Designing an antibody Fv against a Streptomyces ECF sigma factor

The target is a Streptomyces RNA polymerase sigma-70 factor of the ECF subfamily, possibly just one domain of it. Sigma factors direct bacterial RNA polymerase to promoters.

Target sequence: MHARIRAGDPDAFRELFRDHAQLVYRHAVRTTGDWSAAEDVVSLTFLEAWRLRGKLRDEGASPRPWLMGIAVDDLVREPIR

The starting Fv: VH: QVQLVQSGAEVKKPGASVKVSCKASGYTFTDYNISWVRQAPGQGLEWMGVIGYSGRAVYAQKLQGRVTMTTDTSTSTAYMELRSLRSDDTAVYYCARLPHGILDVWGQGTTVTVSS VL: DIQMTQSPSSLSASVGDRVTITCRASEDIDYALSWYQQKPGKAPKLLIYAASYLQTGVPSRFSGSGSGTDFTLTISSLQPEDFATYYCQQFYSLLTFGQGTKLEIK

This is the structural model for those sequences.
């Protein structure tokens, strides 16, 4: 999974989104209290994950800490237009 | 060298407000969010919230309604204001840079004393 | 909120000892945990991030392990400069700190 994401494999990234987007969404809703803001956080998180894919470490760790760290950043980022 | 430099110590009375500044240097200010953390005397670290360079913030639930965080990108400075001060708000207040949930660079701390 | 509980609250040890400090999360946080060192009168310093990654400039006698709810910071051979308080911090959902572990050198 991690190596495929680093290589920019679109199927690996689709799997990453499918497996983890609901987690990011639930935490974003709990934090913002706003469904629209939470959708923005999810979108920004996976866009940033794509941009940062080359920096995903290879040591067998779950991708969840990486995604949640990005999501914390995205709570205060401007929405996509 | 990445550095966060905070404003000086403050002494306040209950009911007043305090505003602490945090000036960033050595990196592109808009690349990283700033978190605020406080520490009461002899106590542990308490997360207060995070502010983005655009002025959007998320606060710890315990402080919601009493804290406001702001930024000024023209001076690379973040601010934290705490209102309706109580004696248990006496603490050292830190700013820290927050790449992906990790507090990698910290300011020197600002002591705020609230006493009658 | 995710609560972080450290153990022990304090300990004393001699130079050269192996020291172990634990941190327990109230729910599964995967690997989303960092360790900080704070010396009296100073700001905290990042030691370890994502449970086991050593921050640049941190001595190799420091190591971290664990996942899920149970995490450990280990100092393999205690040095005089390691007198400090140690904090864990989760970043799985917002941020919360453990209450700290004070390490005193005998």
């Amino acid at each position: 999974m991690h190596a495929r994401i680093r290589a920019g494999d679109p199927d690996a990234f689709r799997e990453l989104f499918r497996d983890h987007a609901q987690l990011v969404y639930r935490h974003a809703v709990r934090t913002t209290g706003d469904w629209s803001a939470a959708e923005d956080v999810v979108s920004l998180t996976f866009l940033e994950a794509w941009r940062l894919r080359g920096k995903l470490r290879d040591e067998g760790a779950s991708p969840r800490p990486w995604l949640m760290g990005i999501a914390v950043d995205d709570l205060v980022r401007e929405p996509i237009r | 060298q990445v550095q966060l430099v905070q404003s000086g110590a403050e002494v306040k009375k209950p009911g007043a407000s305090v505003k602490v500044s945090c000036k960033a240097s050595g990196y592109t200010f808009t690349d990283y969010n700033i978190s605020w953390v406080r520490q009461a005397p002899g106590q542990g670290l308490e997360w207060m919230g995070v502010i983005g360079y655009s002025g959007r913030a998320v606060y710890a639930q315990k402080l919601q309604g009493r804290v406001t965080m702001t930024t000024d990108t023209s001076t690379s400075t973040a601010y934290m204001e705490l209102r309706s001060l109580r004696s248990d708000d006496t603490a050292v207040y830190y700013c820290a840079r927050l790449p992906h949930g990790i507090l990698d660079v910290w300011g020197q701390g600002t002591t705020v004393t609230v006493s009658s | 909120d995710i609560q972080m509980t450290q153990s022990p609250s304090s300990l004393s040890a001699s130079v050269g000892d192996r020291v172990t400090i634990t941190c327990r999360a109230s729910e599964d946080i995967d690997y989303a945990l960092s360790w900080y060192q704070q010396k009296p009168g100073k700001a905290p310093k990042l030691l370890i991030y994502a449970a086991s990654y050593l921050q640049t400039g941190v001595p190799s006698r420091f190591s971290g392990s664990g996942s899920g709810t149970d995490f450990t910071l280990t100092i393999s051979s205690l040095q005089p400069e390691d007198f400090a308080t140690y904090y864990c911090q989760q970043f799985y959902s917002l941020l919360t700190f453990g209450q700290g572990t004070k390490l005193e050198i005998k």

The site includes a helical stretch around His27, Arg30 and Thr31, a loop from Arg57 to Ser62, and a helical stretch from Arg64 to Val76 with the loop that follows it. Antibody residues carry H: or L: for the heavy or light chain and are numbered sequentially along each chain, while target residues have no prefix.

Every structure and effect described here comes from computational prediction rather than measurement. Each variant is built on and compared with the baseline, the best design up to that point.

1. What happens with H:N33T in CDR-H1 and H:G101L in CDR-H3? Predicted binding is much weaker, and the starting design remains the baseline. H:Asn33 hydrogen-bonds to the backbone of Asp73 and rests against Val76, while H:Gly101 just grazes Gly69 and Asp73. The variant has no reliable modelled pose, so its contacts are unknown. Threonine may be too short for the hydrogen bond, or leucine too bulky so near the helix.

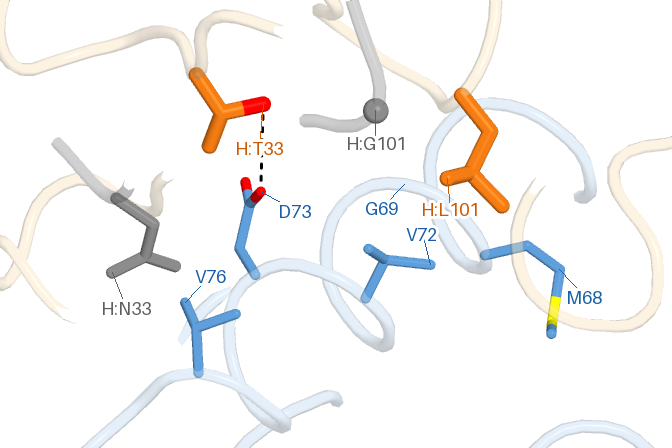
H:G101L and H:N33T near Gly69, Asp73 and Val76, with old side chains in gray, new ones in orange and target residues in blue. Throughout, dashed lines are the polar contacts of just the one model drawn; only those that persist from model to model count as bonds in the text.

2. How does H:N33R fare together with L:Y53L in CDR-L2? The calculation strongly disfavors the pair, which is dropped. Arginine might seem a natural partner for Asp73, but it is much longer than the asparagine that fits there. Leucine replaces a ring lying against Arg57 and Glu59. With no dependable pose, neither replacement can be singled out, although both variants lacking H:Asn33 fare badly.

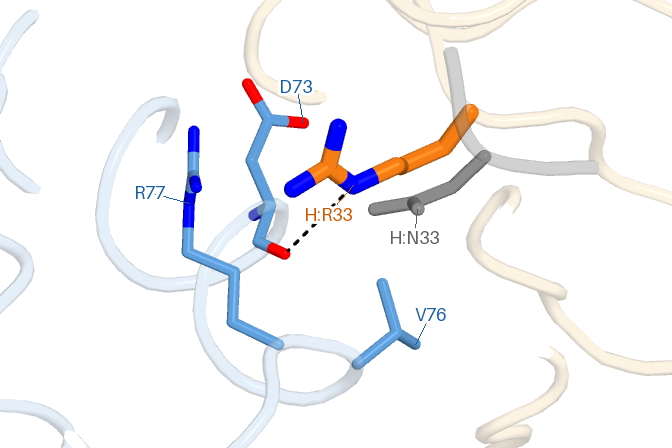
H:N33R beside Asp73, Val76 and Arg77.

3. What about L:Y53N with L:Y92W in CDR-L3? Predicted affinity increases, and this variant becomes the baseline. L:Tyr92 touches Leu23 and Met68. The larger tryptophan keeps both, extends to His27 and Arg64, and hydrogen-bonds to His27. Salt bridges also appear from L:Glu27 to Arg30 and from L:Asp30 to Arg64, while H:Val58 leaves Thr31. L:Asn53 makes no lasting contact, suggesting that the old ring's hold on Arg57 and Glu59 is dispensable. The tryptophan is the likelier source of the gain, but it is not tested alone.

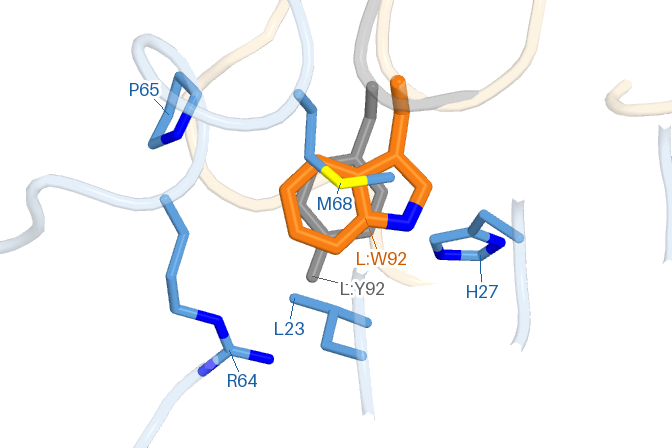
L:Y92W among Leu23, His27, Arg64 and Met68.

4. What follows from H:I51D in CDR-H2 and L:L95K in CDR-L3? The variant underperforms in silico and is set aside. Before and after, H:51 only brushes Val76 and L:95 only brushes Val72. Some contacts are even gained, including hydrogen bonds from H:Ser54 and H:Gly101 to the target backbone, so the interface does not explain the loss. Charges in place of hydrophobic side chains may disturb the packing that supports the antibody's loops.

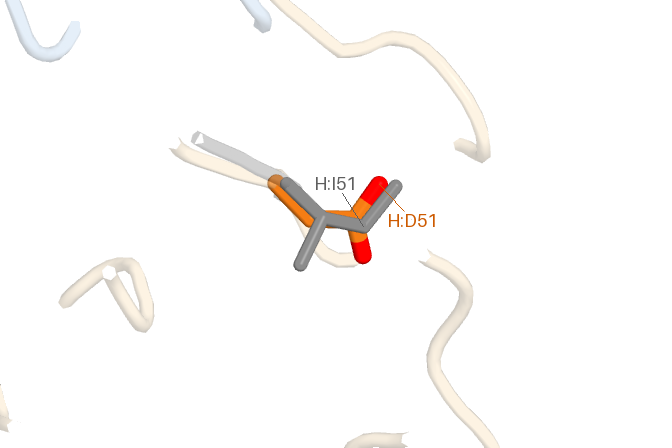
H:I51D, with no target residue close enough to be drawn.

5. Where do H:G52F in CDR-H2 and L:L94H in CDR-L3 lead? They are expected to reduce affinity sharply, so the baseline stands. H:Gly52 lies at the edge of contact with Val76, and L:Leu94 sits against Thr31. No convincing pose emerges for the variant. A phenyl ring may not fit in the space beside the glycine, and histidine is a more polar partner than leucine for the methyl group of Thr31.

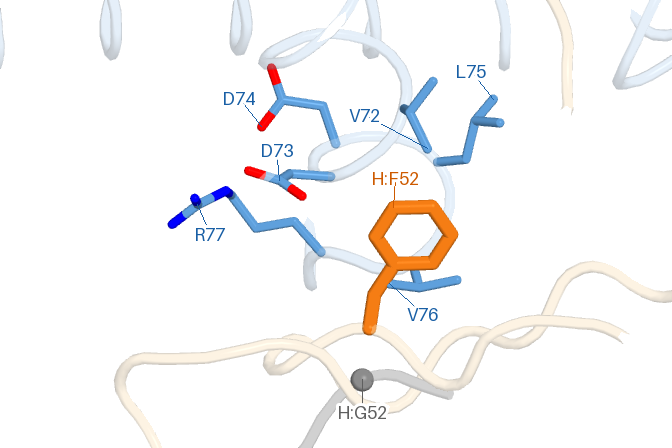
H:G52F laid onto the earlier design's pose, near Asp73, Leu75, Val76 and Arg77.

6. What does H:S54K in CDR-H2 do by itself? Predicted affinity is essentially unchanged, and the serine stays. In this baseline it only skims Val76 and Glu78. Lysine could in principle pair with Glu78, but it settles on no partner, and H:Arg56 loses touch with Pro79. A flexible charge at the exposed rim evidently need not form a salt bridge just because an opposite charge is nearby.

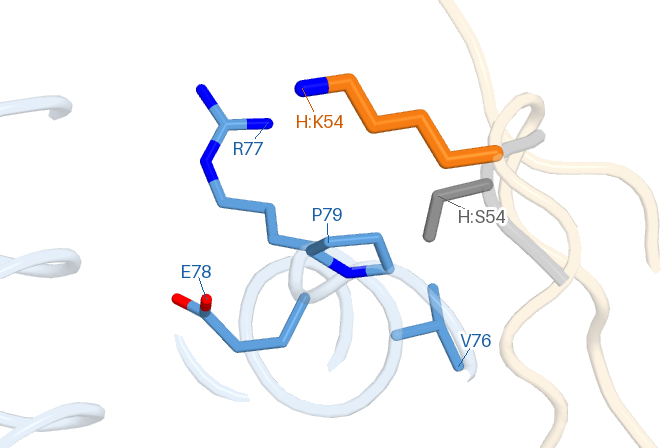
H:S54K near Val76, Glu78 and Pro79.

7. How do H:R56N in CDR-H2 and H:H100F in CDR-H3 compare with the baseline? Predicted binding is weaker, and neither is kept. H:Asn56 retains Val76 and trades the arginine's Pro79 contact for a hydrogen bond to the Arg77 backbone. H:Phe100 keeps the histidine's contacts with Gly69 and Ile70 and its backbone hydrogen bond to Asp73, and adds Leu52. It cannot, however, make the side-chain hydrogen bond to Asp73. That loss may matter even though H:Asn33 picks up a bond to the same carboxylate, but the two replacements are not separated.

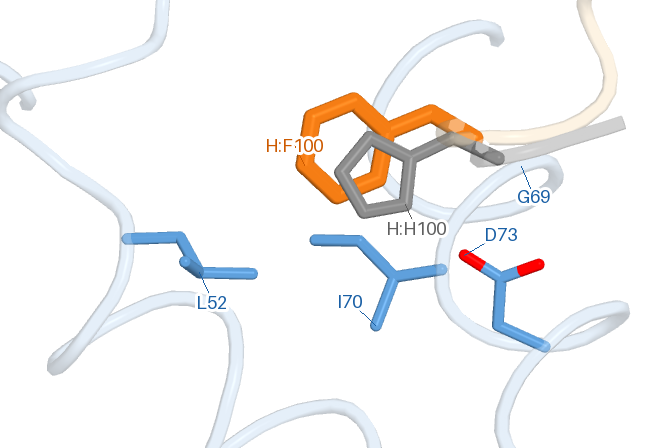
H:H100F with Leu52, Gly69, Ile70 and Asp73.

8. What is the effect of L:F91W in CDR-L3 alone? It is favored by the calculation and joins the baseline. Phenylalanine lies against Pro65 and Gly69, whereas tryptophan, an aromatic ring with an NH donor, hydrogen-bonds to the Pro65 backbone. Around it, L:Tyr31 bonds to the Ser62 backbone, L:Trp92 reaches Pro65 and H:Val58 meets Leu75. The salt bridges to Arg30 and Arg64 disappear, as does the bond from L:Trp92 to His27. The gain belongs to this one replacement, and suggests that a snug fit around Pro65 can outweigh exposed ion pairs.

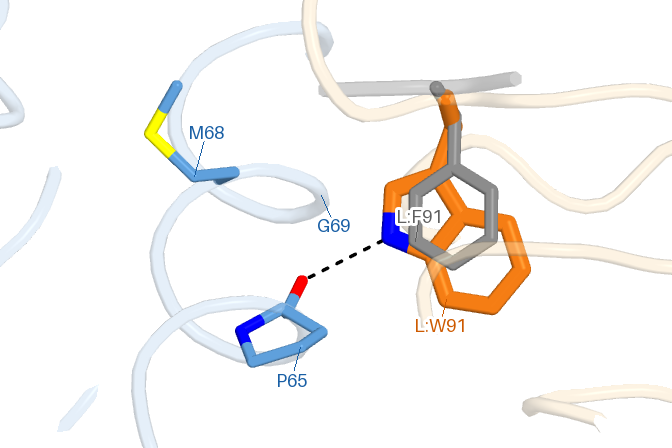
L:F91W beside Pro65, Met68 and Gly69.

9. What comes of L:Y31F in CDR-L1, L:Y49H in the framework and L:L94N? Predicted affinity decreases steeply, and all three are discarded. L:Phe31 keeps Pro65 and meets Gly60, but loses the tyrosine's hydrogen bond to Ser62. L:His49 faintly touches Glu59, where tyrosine had no stable contact. L:Asn94 only grazes Thr31 and Leu75, giving up the leucine's firm contact with Thr31. Both salt bridges and the His27 bond return without rescuing the variant. A second poor result with a polar residue at L:94 hints that leucine matters there.

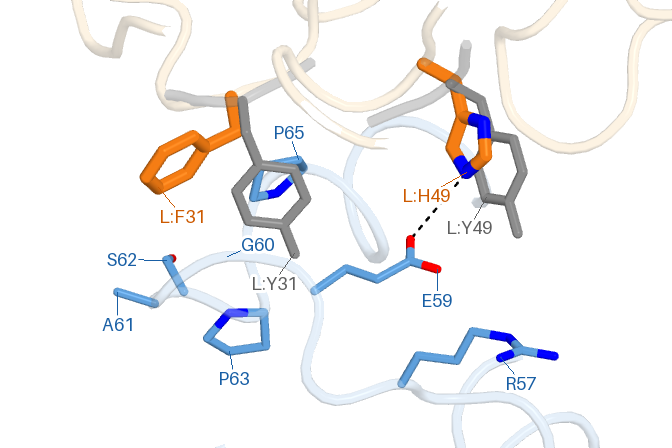
L:Y31F and L:Y49H along Glu59, Gly60, Ser62 and Pro65.

10. And L:Y31E on its own? It performs about as well as the baseline in silico and is not adopted here. Glutamate gives up the Ser62 hydrogen bond and only brushes Gly60, Ala61 and Pro65. L:Glu27 regains Arg30, while H:Arg56 loses its bond to Arg77, H:Val58 leaves Leu75 and L:Trp92 leaves Pro65. The tyrosine thus appears dispensable, which makes its lost hydroxyl an unlikely sole cause of the previous result.

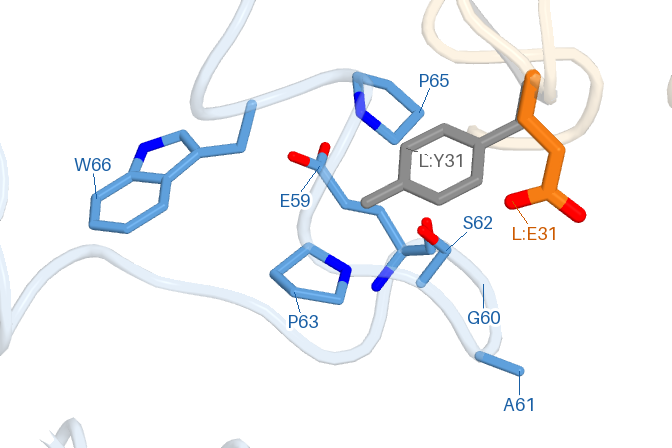
L:Y31E near Gly60, Ala61, Ser62 and Pro65.

11. What if L:Y31E comes with L:W92D and L:S93L in CDR-L3? This combination is expected to enhance affinity, and it becomes the baseline. L:Glu31 now hydrogen-bonds to the Ala61 backbone. L:Asp92 exchanges the tryptophan's contacts with Leu23, Arg64, Pro65 and Met68 for a hydrogen bond to His27 and a salt bridge with Arg64. L:Leu93 lies along His27 and Arg30, where serine hydrogen-bonded to Arg30. In addition, L:Asp28 binds Arg64 through both backbone and side chain, and L:Glu27 pairs with Arg30, though H:Ser54 leaves Glu78. Acidic groups plausibly suit this arginine-rich patch. Since L:Y31E alone is neutral, the gain seems to need one or both CDR-L3 replacements.

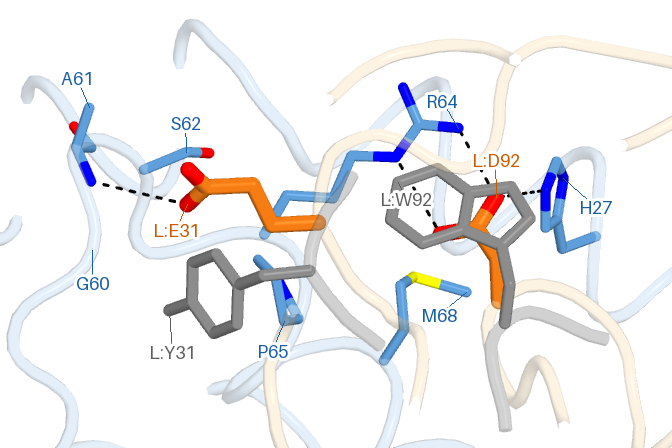
L:W92D and L:Y31E with His27, Ala61, Ser62 and Arg64.

12. How does the design respond to H:G101R with L:D30E and L:E31D in CDR-L1? It underperforms badly in silico, leaving the baseline in place. L:Asp30 hydrogen-bonds to Ser62 and leans on Arg64, L:Glu31 bonds to the Ala61 backbone, and H:Gly101 sits just by Gly69. The variant's pose is too uncertain to show new contacts. Swapping the acids preserves charge but alters reach, and arginine again puts bulk where glycine has none.

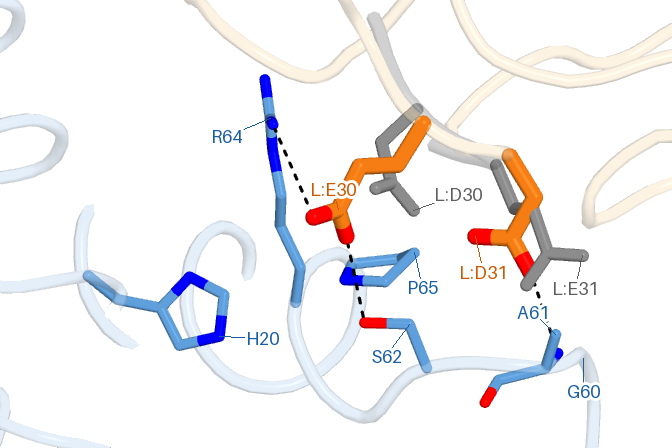
L:D30E and L:E31D near Ala61, Ser62 and Arg64.

13. What results from H:A57S in CDR-H2, L:E31R and L:D92Y? The calculation disfavors them, and none is retained. H:57 remains marginal to Val76 either way. L:Arg31 bonds to the backbone of Glu59 instead of Ala61. L:Tyr92 spreads over Leu23, His27, Arg64 and Met68 but lacks the aspartate's hydrogen bond and salt bridge. L:Asp28 and L:Asp30 also let go of Arg64. Dismantling the acidic cluster around that arginine is a plausible cause, with the ring's broader contact failing to compensate.

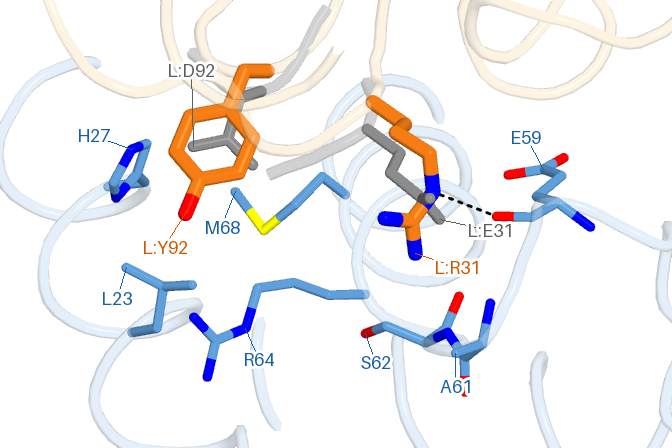
L:D92Y and L:E31R among His27, Glu59, Arg64 and Met68.

14. What do H:P99N and H:G101R in CDR-H3 do alongside L:D30Y? Predicted binding is far weaker, so the baseline holds. H:Pro99 hardly meets Asp73, but its rigid ring may shape the loop carrying H:His100. Tyrosine at L:30 removes an acid next to Ser62 and Arg64. No trustworthy pose is found, and because both replacements of L:Asp30 come with H:G101R, the aspartate's own importance remains uncertain.

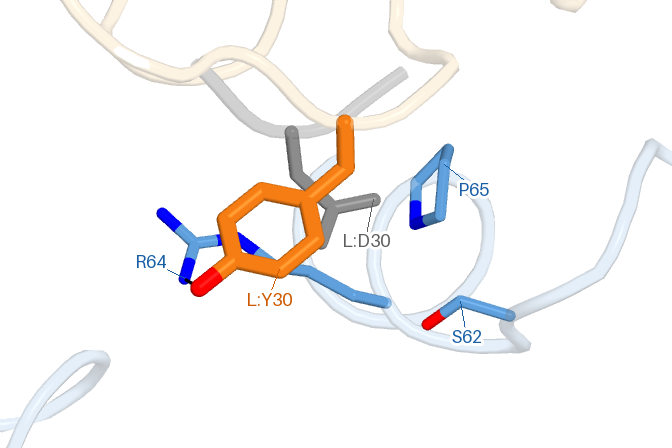
L:D30Y beside Ser62, Arg64 and Pro65.

15. What about H:G101A with L:D92S? Predicted affinity decreases greatly, and the baseline is kept. Alanine presses against Val72, where glycine only grazed Gly69, and H:Asn33 loses its bond to the Asp73 side chain. L:Ser92 reaches His27 through its backbone, but the salt bridges from both L:92 and L:Asp28 to Arg64 are gone. Even a methyl group may crowd the helix, although the lost charge could also account for the drop.

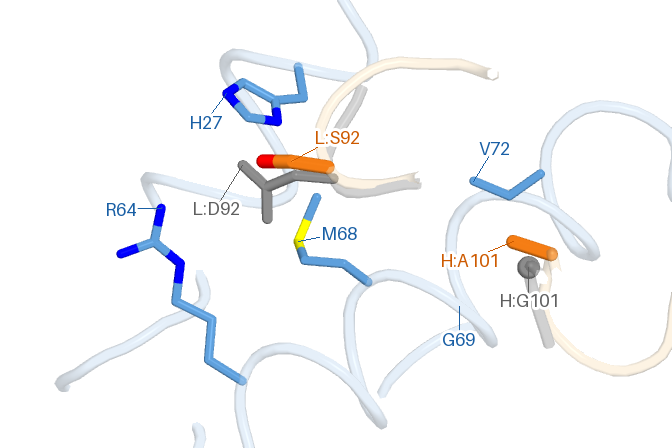
L:D92S and H:G101A with His27, Arg64, Gly69 and Val72.

The best design overall is variant 11, which has a confidently modelled interface and far stronger predicted binding than the start. Its heavy chain is unchanged, and its light chain carries L:Y31E, L:Y53N, L:F91W, L:Y92D and L:S93L.

The final Fv: VH: QVQLVQSGAEVKKPGASVKVSCKASGYTFTDYNISWVRQAPGQGLEWMGVIGYSGRAVYAQKLQGRVTMTTDTSTSTAYMELRSLRSDDTAVYYCARLPHGILDVWGQGTTVTVSS VL: DIQMTQSPSSLSASVGDRVTITCRASEDIDEALSWYQQKPGKAPKLLIYAASNLQTGVPSRFSGSGSGTDFTLTISSLQPEDFATYYCQQWDLLLTFGQGTKLEIK

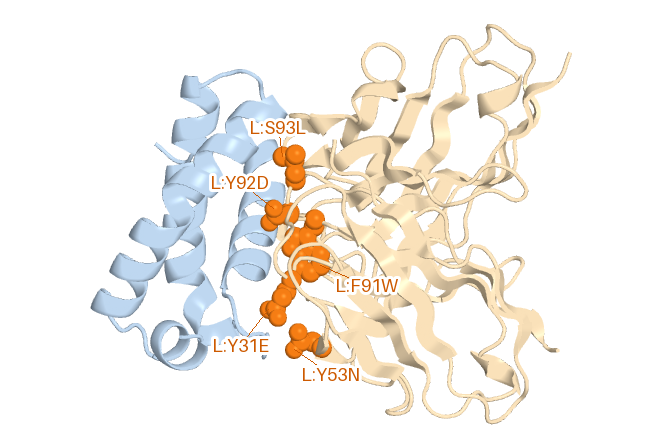
The whole final complex, with the target in pale blue, the antibody in pale orange and the side chains that differ from the start as orange spheres.

What does this target want from a binder? Around Asp73, the predictions favor hydrogen-bond donors that fit closely, H:Asn33 and H:His100, with H:Val50, H:Arg56 and H:Val58 covering Val76. At Pro65 they favor L:Trp91, an aromatic that also bonds to the backbone and the only gain isolated to one replacement. On the basic patch they favor acids, with L:Asp28 and L:Asp92 at Arg64 and L:Glu27 at Arg30, while L:Asp30 and L:Glu31 hold the Ser62 and Ala61 loop. Leucines at L:93 and L:94 supply nonpolar contact along His27, Arg30 and Thr31. The rim positions H:54 and L:53 appear more forgiving.

The predictions argue against any side chain at H:Gly101, bulk at H:Gly52, replacing H:Asn33, polar residues at L:94, charges at H:51 and L:95, and stripping acids from around Arg64. These warnings all come from combined replacements, so they are less certain for any one position.